Mutating an antibody Fv against an Actinomycetes protein

The target is a twin-arginine translocation signal domain-containing protein from Actinomycetes.

Target sequence: MDRRDVLRLSAAAGAASALTLQGVSFAHAEERAGRGVGGEESRTVRGRLPNGAPDFVHLPVEVPRGVRELAVSYSYDRPAVPSGTPGNALDIGIFDERGTAAGGRGFRGWSGGFRTEFAISAERATPGYLPGPVRPGAWHVVLGPYTVAPQGMEYEVTVTLRYGKQGPSPAPAYPPERA

Starting Fv, with heavy (HC) and light (LC) chains each numbered sequentially: VH: EVKLHQSGAELVNPGASVKISCKAPGYISLFHYTEWVKQRPGHGLEWIGEILPLNGVTNYNEKFKDKATFTADTSSNTAYMQLSSLTSDDSAVYYCAKQFFIYWGQGTTVTVSS VL: DIELTQSPSSMYASLGERVTITCKASQDISSYLNWFQQKPGKSPKTLIYHSTQLMDGVPSRFSGSGSGQDYSLIISSLEFEDMGIYYCLQYNSLPYTFGGGTKLELK

Predicted structure:
């Protein structure tokens, strides 16, 4: 139930606020990329997490050139559990092409299980997320299984890439390189 | 159950400053914004602003941008709000909250003497 | 800023009565709305998040509904322990804003 509440994350000395998230990728079903009106594509990833899943699960997303906005939505099942047994609760966040170190430059946000969707563009982002360039490279949607029911958890994550010209970023919303 | 622990009540003089702390569990402390909320009788709840301890990013309600300053200490899992140039209008209960107001601290009463 | 208008501002209700409290947003908030209960001298306690999702440990007599601009908190059968002040909050857009509150008292 509150397993994550007792975890401590700390910055390494000299690298102060940078932390490395550790997790594993589980097998998942990759679905079609689709283009919608206005030049967009979607990619859906489905998977299952066992009871006792790792603290972090990375879902790599290749972001090509020309993306104006990256949007993510997700869902997961919540099967009934016996009284006093934790059910499914799944957190989500995202790192951009600059890497997956916690507190690192690539961190773009984390909303926990209390949002089901978010979007990032150069000029704006969903609250809880950092606006700034959507640059090409390997991005990571990161799932944080907060609690996993004895039956396990089935999840679905959809990433939508919306193509177009990026607008200006509110400086310095994109984490500055040190100033 | 997530518990947020705030510093104790403050009795302060007009014109002074006060610094309120909010301690959270490590994972919750770093990745989730710390929200700050003011409650006065007859004025309900007002969002003051927020800080992300992980990287120090802040967002302020325009009403409070010249009143409140947020900081965070990742090594102690503690976020802080400093209120400056205190007046009687600043007498209130101040809460911290996390995960989009899902979890709340116990509140810190600030009383500005007249 | 998004304004949340709660109705009623206060009410009396009898034990066992069905109670409905509403929260109307000045624009679409896409179900990013939480409901809280606050008892005298205590911090707010979250009952419902994301419009309809019941927090663990909150009695099943509480439920939330709504979408777009119009949201409701429902207590299906009022209990004595349900007295207090109820608030809504939107977290769709900055600045985050609260409703004015609804004081619920026993008749």

All structures and mutational effects described here come from computation, not from experiment.

1. LC S93->R and LC L94->Y, neighbours in CDR-L3, together rank better than the starting design. LC L94 only grazes target P127, whereas the tyrosine lies against that proline and hydrogen-bonds to the backbone of target G128. LC Y32 also gains contact with target E117. LC position 93 stays marginal as either residue, so the tyrosine, with its longer reach and hydroxyl, is the likelier contributor, although the two are not separated here. This mutant becomes the parent.

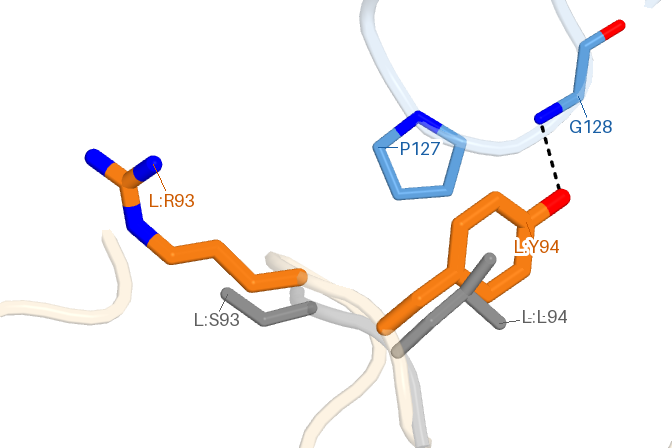
LC L94->Y and LC S93->R beside target P127 and G128, with old side chains in gray, new ones in orange and target residues in blue. Each close-up shows one of several predicted models, with close polar atoms joined by dashes; the text counts only contacts that most of the models share.

2. HC I28->L in CDR-H1 with LC Y96->N in CDR-L3 ranks far worse. Neither side chain at HC position 28 holds a steady contact. LC Y96 rests on target P127, but the smaller asparagine leaves it and merely brushes target P176. The Fv shifts, and LC Y91 loses its hydrogen bond to the target F114 backbone. The lost ring may help seat CDR-L3, though the HC mutation could also matter. The parent stays.

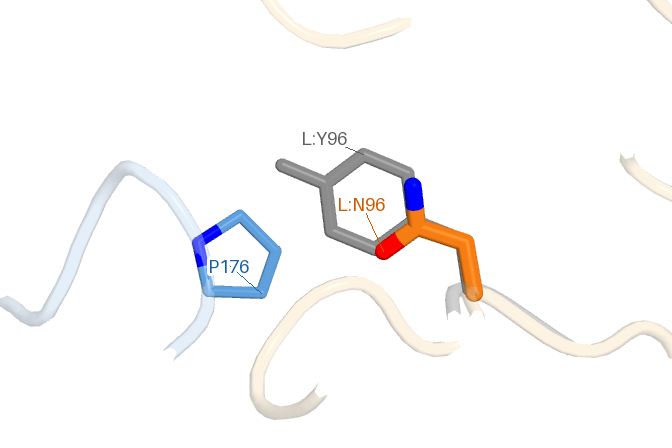
LC Y96->N near target P176, with the parent superposed on the mutant's pose.

3. HC F100->Y in CDR-H3 and LC Y49->I in the framework are predicted to stabilize the complex. HC Y100 keeps target S111 and R115, trades target F114 for G112, and adds a hydrogen bond to R115, plausibly through its hydroxyl. LC I49 still meets target F114, a suitable partner for an aliphatic side chain. As the pose adjusts, HC I28 reaches target Y146, HC H32 hydrogen-bonds to target D91 and HC N55 meets target F107, while some packing on target F114, R115 and E117 is lost. Neither mutation can be credited alone, and both carry forward into the new parent.

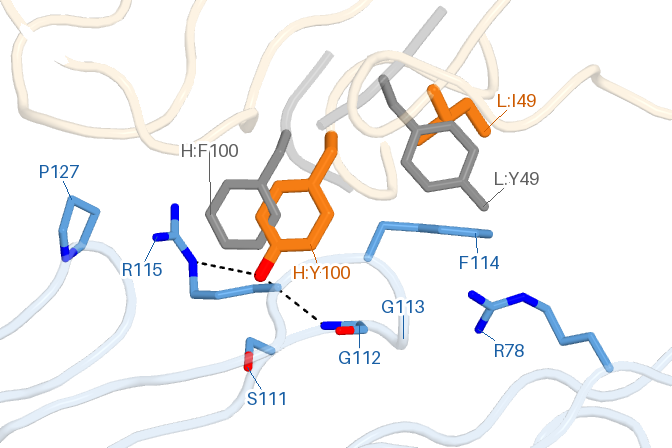
HC F100->Y and LC Y49->I with target R78, S111 through R115, and P127.

4. LC Y91->K and LC Y94->R, both in CDR-L3, rank far worse. In the parent, LC Y91 packs against target F114 and hydrogen-bonds to its backbone, while its own backbone bonds to target R115. LC Y94 holds target P127 and G128. The mutant cannot be placed reliably, so its contacts are unknown. Flexible cations are probably poor substitutes for these rings, especially beside target R115. Both mutations are dropped.

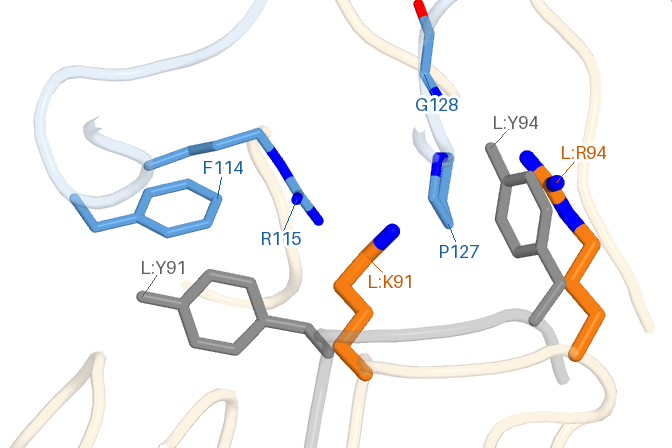
LC Y91->K and LC Y94->R with target F114, R115, P127 and G128.

5. Combining HC F31->P and HC H32->S in CDR-H1 with the reversion HC Y100->F is predicted to destabilize the complex. HC F31 touches target L21, F56 and W110, of which proline keeps only W110. The serine gives up the hydrogen bond to target D91, and HC F100 gives up the one to target R115, settling on S111 and F114. The pose moves, and HC Y27 and I28 leave target Y146. These losses presumably outweigh the packing gained elsewhere, and the parent is kept.

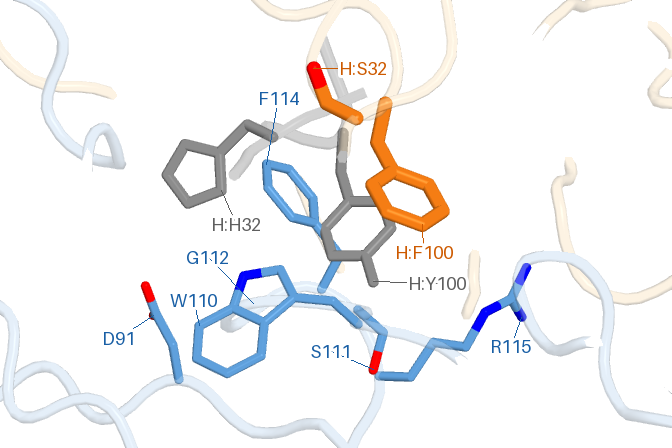
HC Y100->F and HC H32->S with target D91, W110, S111, G112, F114 and R115.

6. The mutant carrying HC Y27->V in CDR-H1 and LC Y96->K ranks far below the parent. HC Y27 hydrogen-bonds to target D91 and leans on target Y146, whereas the valine lies against target R4. The lysine abandons target P127 for P176 and a hydrogen bond to Y174. The Fv docks differently altogether, suggesting that at least one of these binder tyrosines helps set its orientation. Neither mutation is retained.

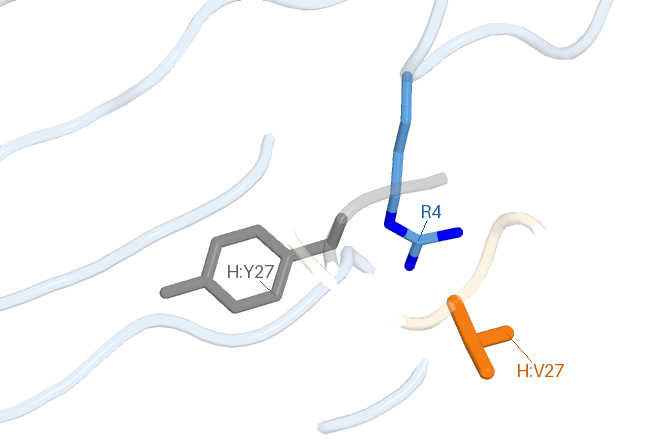
HC Y27->V near target R4, with the parent superposed on the mutant's pose.

7. HC V57->E in CDR-H2, HC Y100->T and LC Q53->W in CDR-L2 are predicted to destabilize the complex severely. In the parent, HC V57 touches target L130, HC Y100 spans target S111, G112 and R115, and LC Q53 lies against target F114. No dependable pose emerges for the mutant. A charge beside a leucine, a missing ring and extra bulk near target F114 are all possible causes. The parent stands.

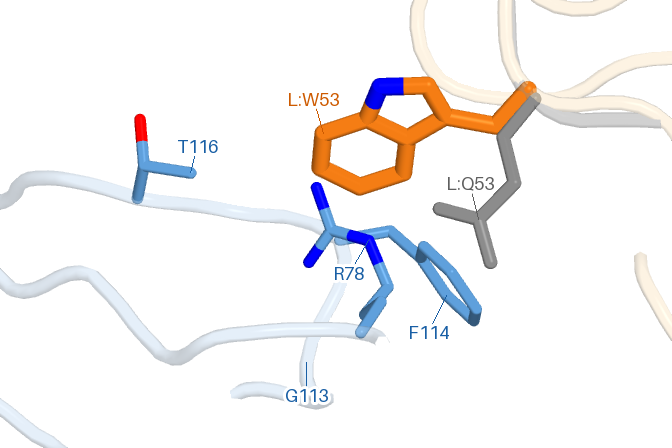
LC Q53->W, overlaid on the parent's pose, with target R78, G113, F114 and T116.

8. Replacing three tyrosines through HC Y27->F, LC Y32->L in CDR-L1 and LC Y94->F ranks far worse. Each makes hydrogen bonds in the parent: HC Y27 to target D91, LC Y32 to target T116 and the backbone of T116 and E117, and LC Y94 to the target G128 backbone. LC Y32 also packs along target R115. The mutant's placement is too uncertain to read, but with two rings preserved, the lost hydroxyls are reasonable suspects, as is the lost LC Y32 ring. None is kept.

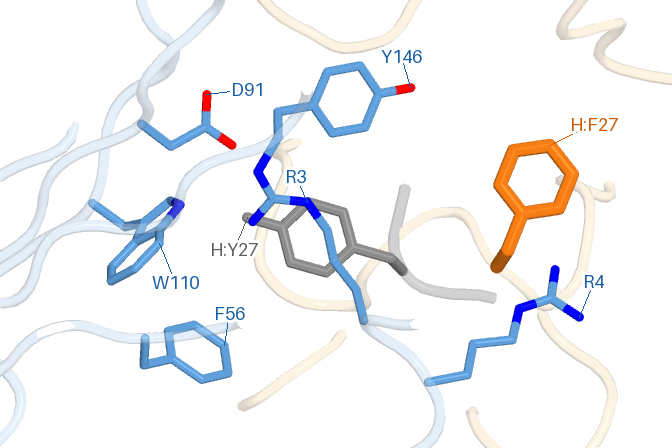
HC Y27->F, overlaid on the parent's pose, with target R3, R4, F56, D91, W110 and Y146.

9. HC Y27->L with HC L52->P in CDR-H2 leaves the ranking about the same. HC L27 loses the bond to target D91 but hydrogen-bonds to target Y146 through its backbone, and the proline lets go of target F107. In the shifted pose, HC Y33 bonds to the target W110 backbone, while HC I28 and F31 lose target Y146 and L21, respectively. Gains and losses seem to cancel, so HC Y27 appears replaceable in this setting. The parent is unchanged.

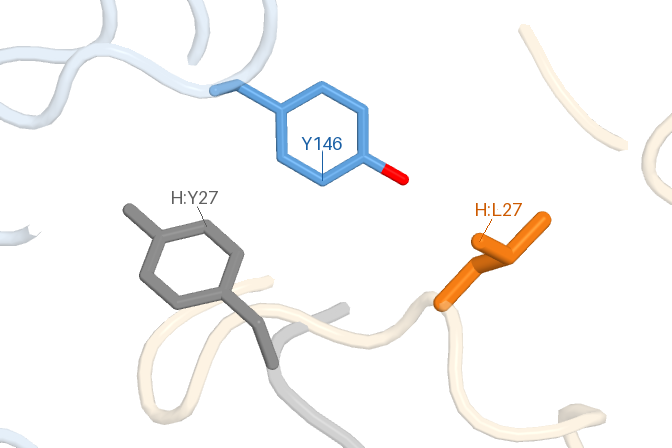
HC Y27->L near target Y146, with the parent superposed on the mutant's pose.

10. HC V57->K, HC Y100->P and LC Y94->L together rank far worse. The replaced residues contact target L130, the S111 to R115 stretch, and P127 and G128, respectively, and the mutant has no trustworthy pose. Proline removes a ring and may distort CDR-H3, lysine puts charge by a hydrophobic residue, and a leucine side chain cannot hydrogen-bond. Any of these could contribute, and all are discarded.

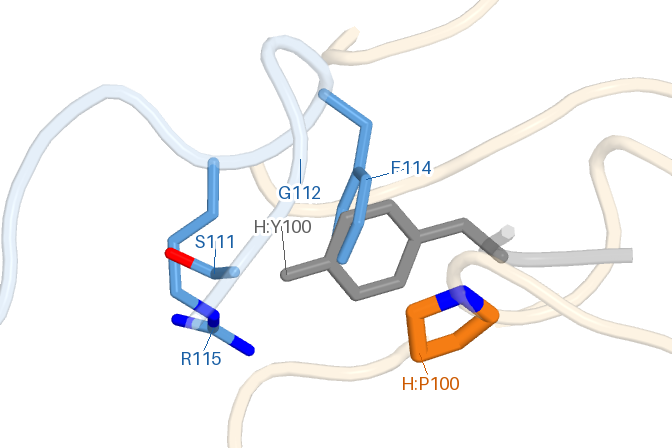
HC Y100->P with target S111, G112, F114 and R115.

11. HC Y33->I in CDR-H1, HC V57->L and LC Y94->V are predicted to destabilize the complex greatly. All three keep their packing partners, target G128, L130 and P127, respectively, but LC V94 lacks the hydrogen bond to the target G128 backbone. The pose slides, taking HC F31 off target L21 while adding contacts at target R8 and W110. The missing bond may matter, but the contacts do not fully explain so large a drop. The parent remains.

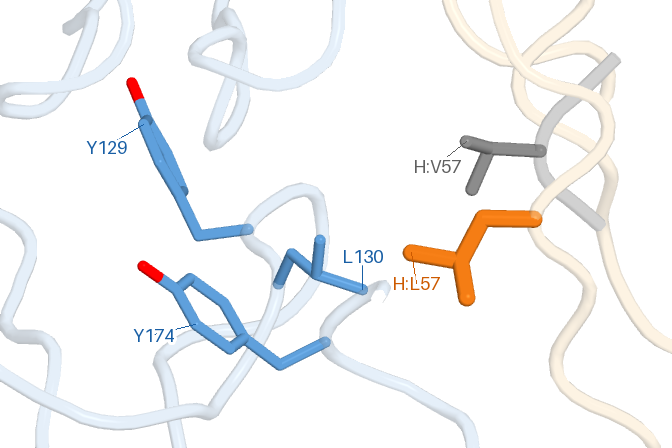
HC V57->L with target Y129, L130 and Y174.

12. Pairing HC I28->L with LC N92->V in CDR-L3 ranks far worse. In this parent HC I28 lies against target Y146, and LC N92 only skims target R115 and P127. The mutant yields no reliable pose, which these modest contacts do not explain. Altered loop shape is one possibility. HC I28->L also appears in mutant 2, but never alone, so its share is uncertain. Both mutations are set aside.

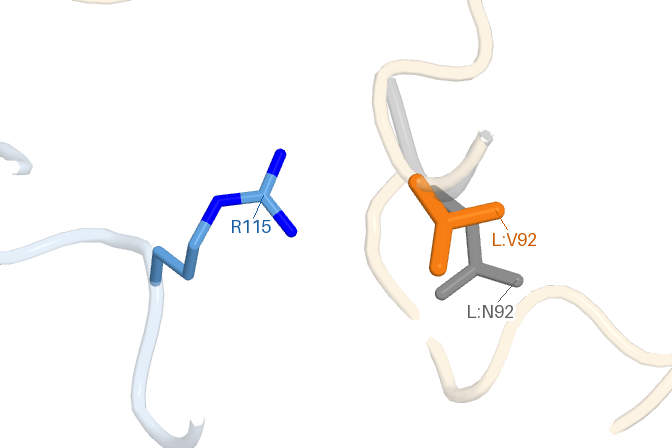
LC N92->V, overlaid on the parent's pose, near target R115.

13. HC Y103->P in CDR-H3, together with the reversions HC Y100->F and LC R93->S, ranks better. HC Y103 hardly reaches target Y146, whereas the proline packs against target D5 in the N-terminal helix. HC F100 loses the bond to target R115 and sits on S111 and F114, and LC S93 stays peripheral. With a shift in pose, CDR-H1 releases target Y146 and L21, HC F31 gains target F107, HC L54 gains target G103, and LC Q53 bonds to the target G113 backbone. Since HC Y100->F also occurs in the poorer mutant 5, the proline or the combination may be responsible. This becomes the parent.

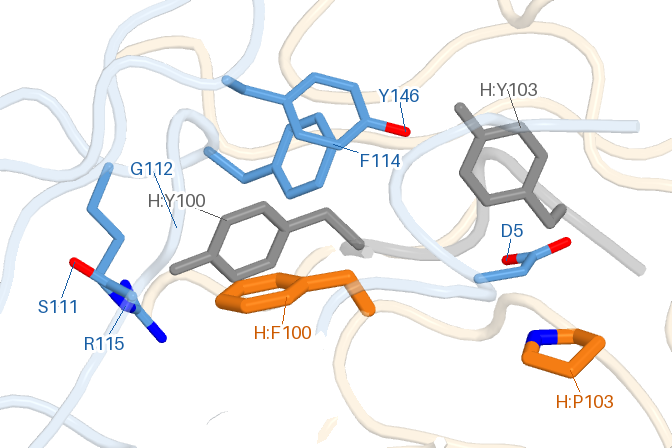
HC Y100->F and HC Y103->P with target D5, S111, G112, F114, R115 and Y146.

14. HC F31->I with LC Q53->H is predicted to be roughly neutral. The isoleucine keeps target F107 and exchanges A102 for W110. The histidine keeps target F114 and adds R3, but loses the bond to the G113 backbone. Elsewhere, HC Y27, HC L54 and LC M55 lose target V6, G103 and F114, respectively. The retained and new packing apparently suffices, but offers no advantage, so the parent stays.

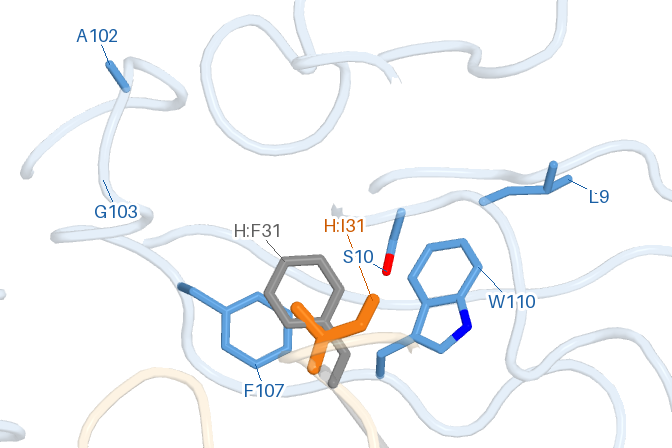
HC F31->I with target L9, S10, A102, G103, F107 and W110.

The best design is mutant 13, which ranks far better than the start and has a confidently predicted interface. Its net mutations are HC Y103->P, LC Y49->I and LC L94->Y.

Final sequence: VH: EVKLHQSGAELVNPGASVKISCKAPGYISLFHYTEWVKQRPGHGLEWIGEILPLNGVTNYNEKFKDKATFTADTSSNTAYMQLSSLTSDDSAVYYCAKQFFIPWGQGTTVTVSS VL: DIELTQSPSSMYASLGERVTITCKASQDISSYLNWFQQKPGKSPKTLIIHSTQLMDGVPSRFSGSGSGQDYSLIISSLEFEDMGIYYCLQYNSYPYTFGGGTKLELK

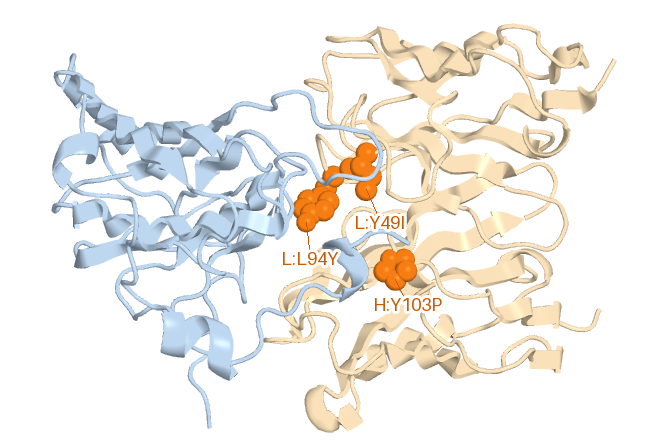
The final complex, with the target in pale blue, the Fv in pale orange and side chains that differ from the start as orange spheres.

The predictions favor a binder that grips two target loops, G113 to T116 and P127 to G128, by combining ring packing with hydrogen bonds to their backbone. Tyrosines at LC 32, 91 and 94 do both, and LC Y96 adds a ring against target P127. Target F114 is best surrounded by largely nonpolar surfaces, here from HC F100 and LC I49, H50, Q53, M55 and Y91. HC 100 accommodates phenylalanine or tyrosine, depending on the accompanying mutations.

Around this core, the favored design places hydrophobic HC 31 and 54 against target F107, HC V57 against target L130, and HC P103 against the N-terminal helix. HC 27, 31 and 52 and LC 53 tolerate some substitution. Because every mutant carries several mutations, the cautions apply to combinations: the predictions disfavor those that strip the tyrosines from CDR-L1 and CDR-L3, put charge at LC 91, 94 or 96 or HC 57, or remove the ring at HC 100.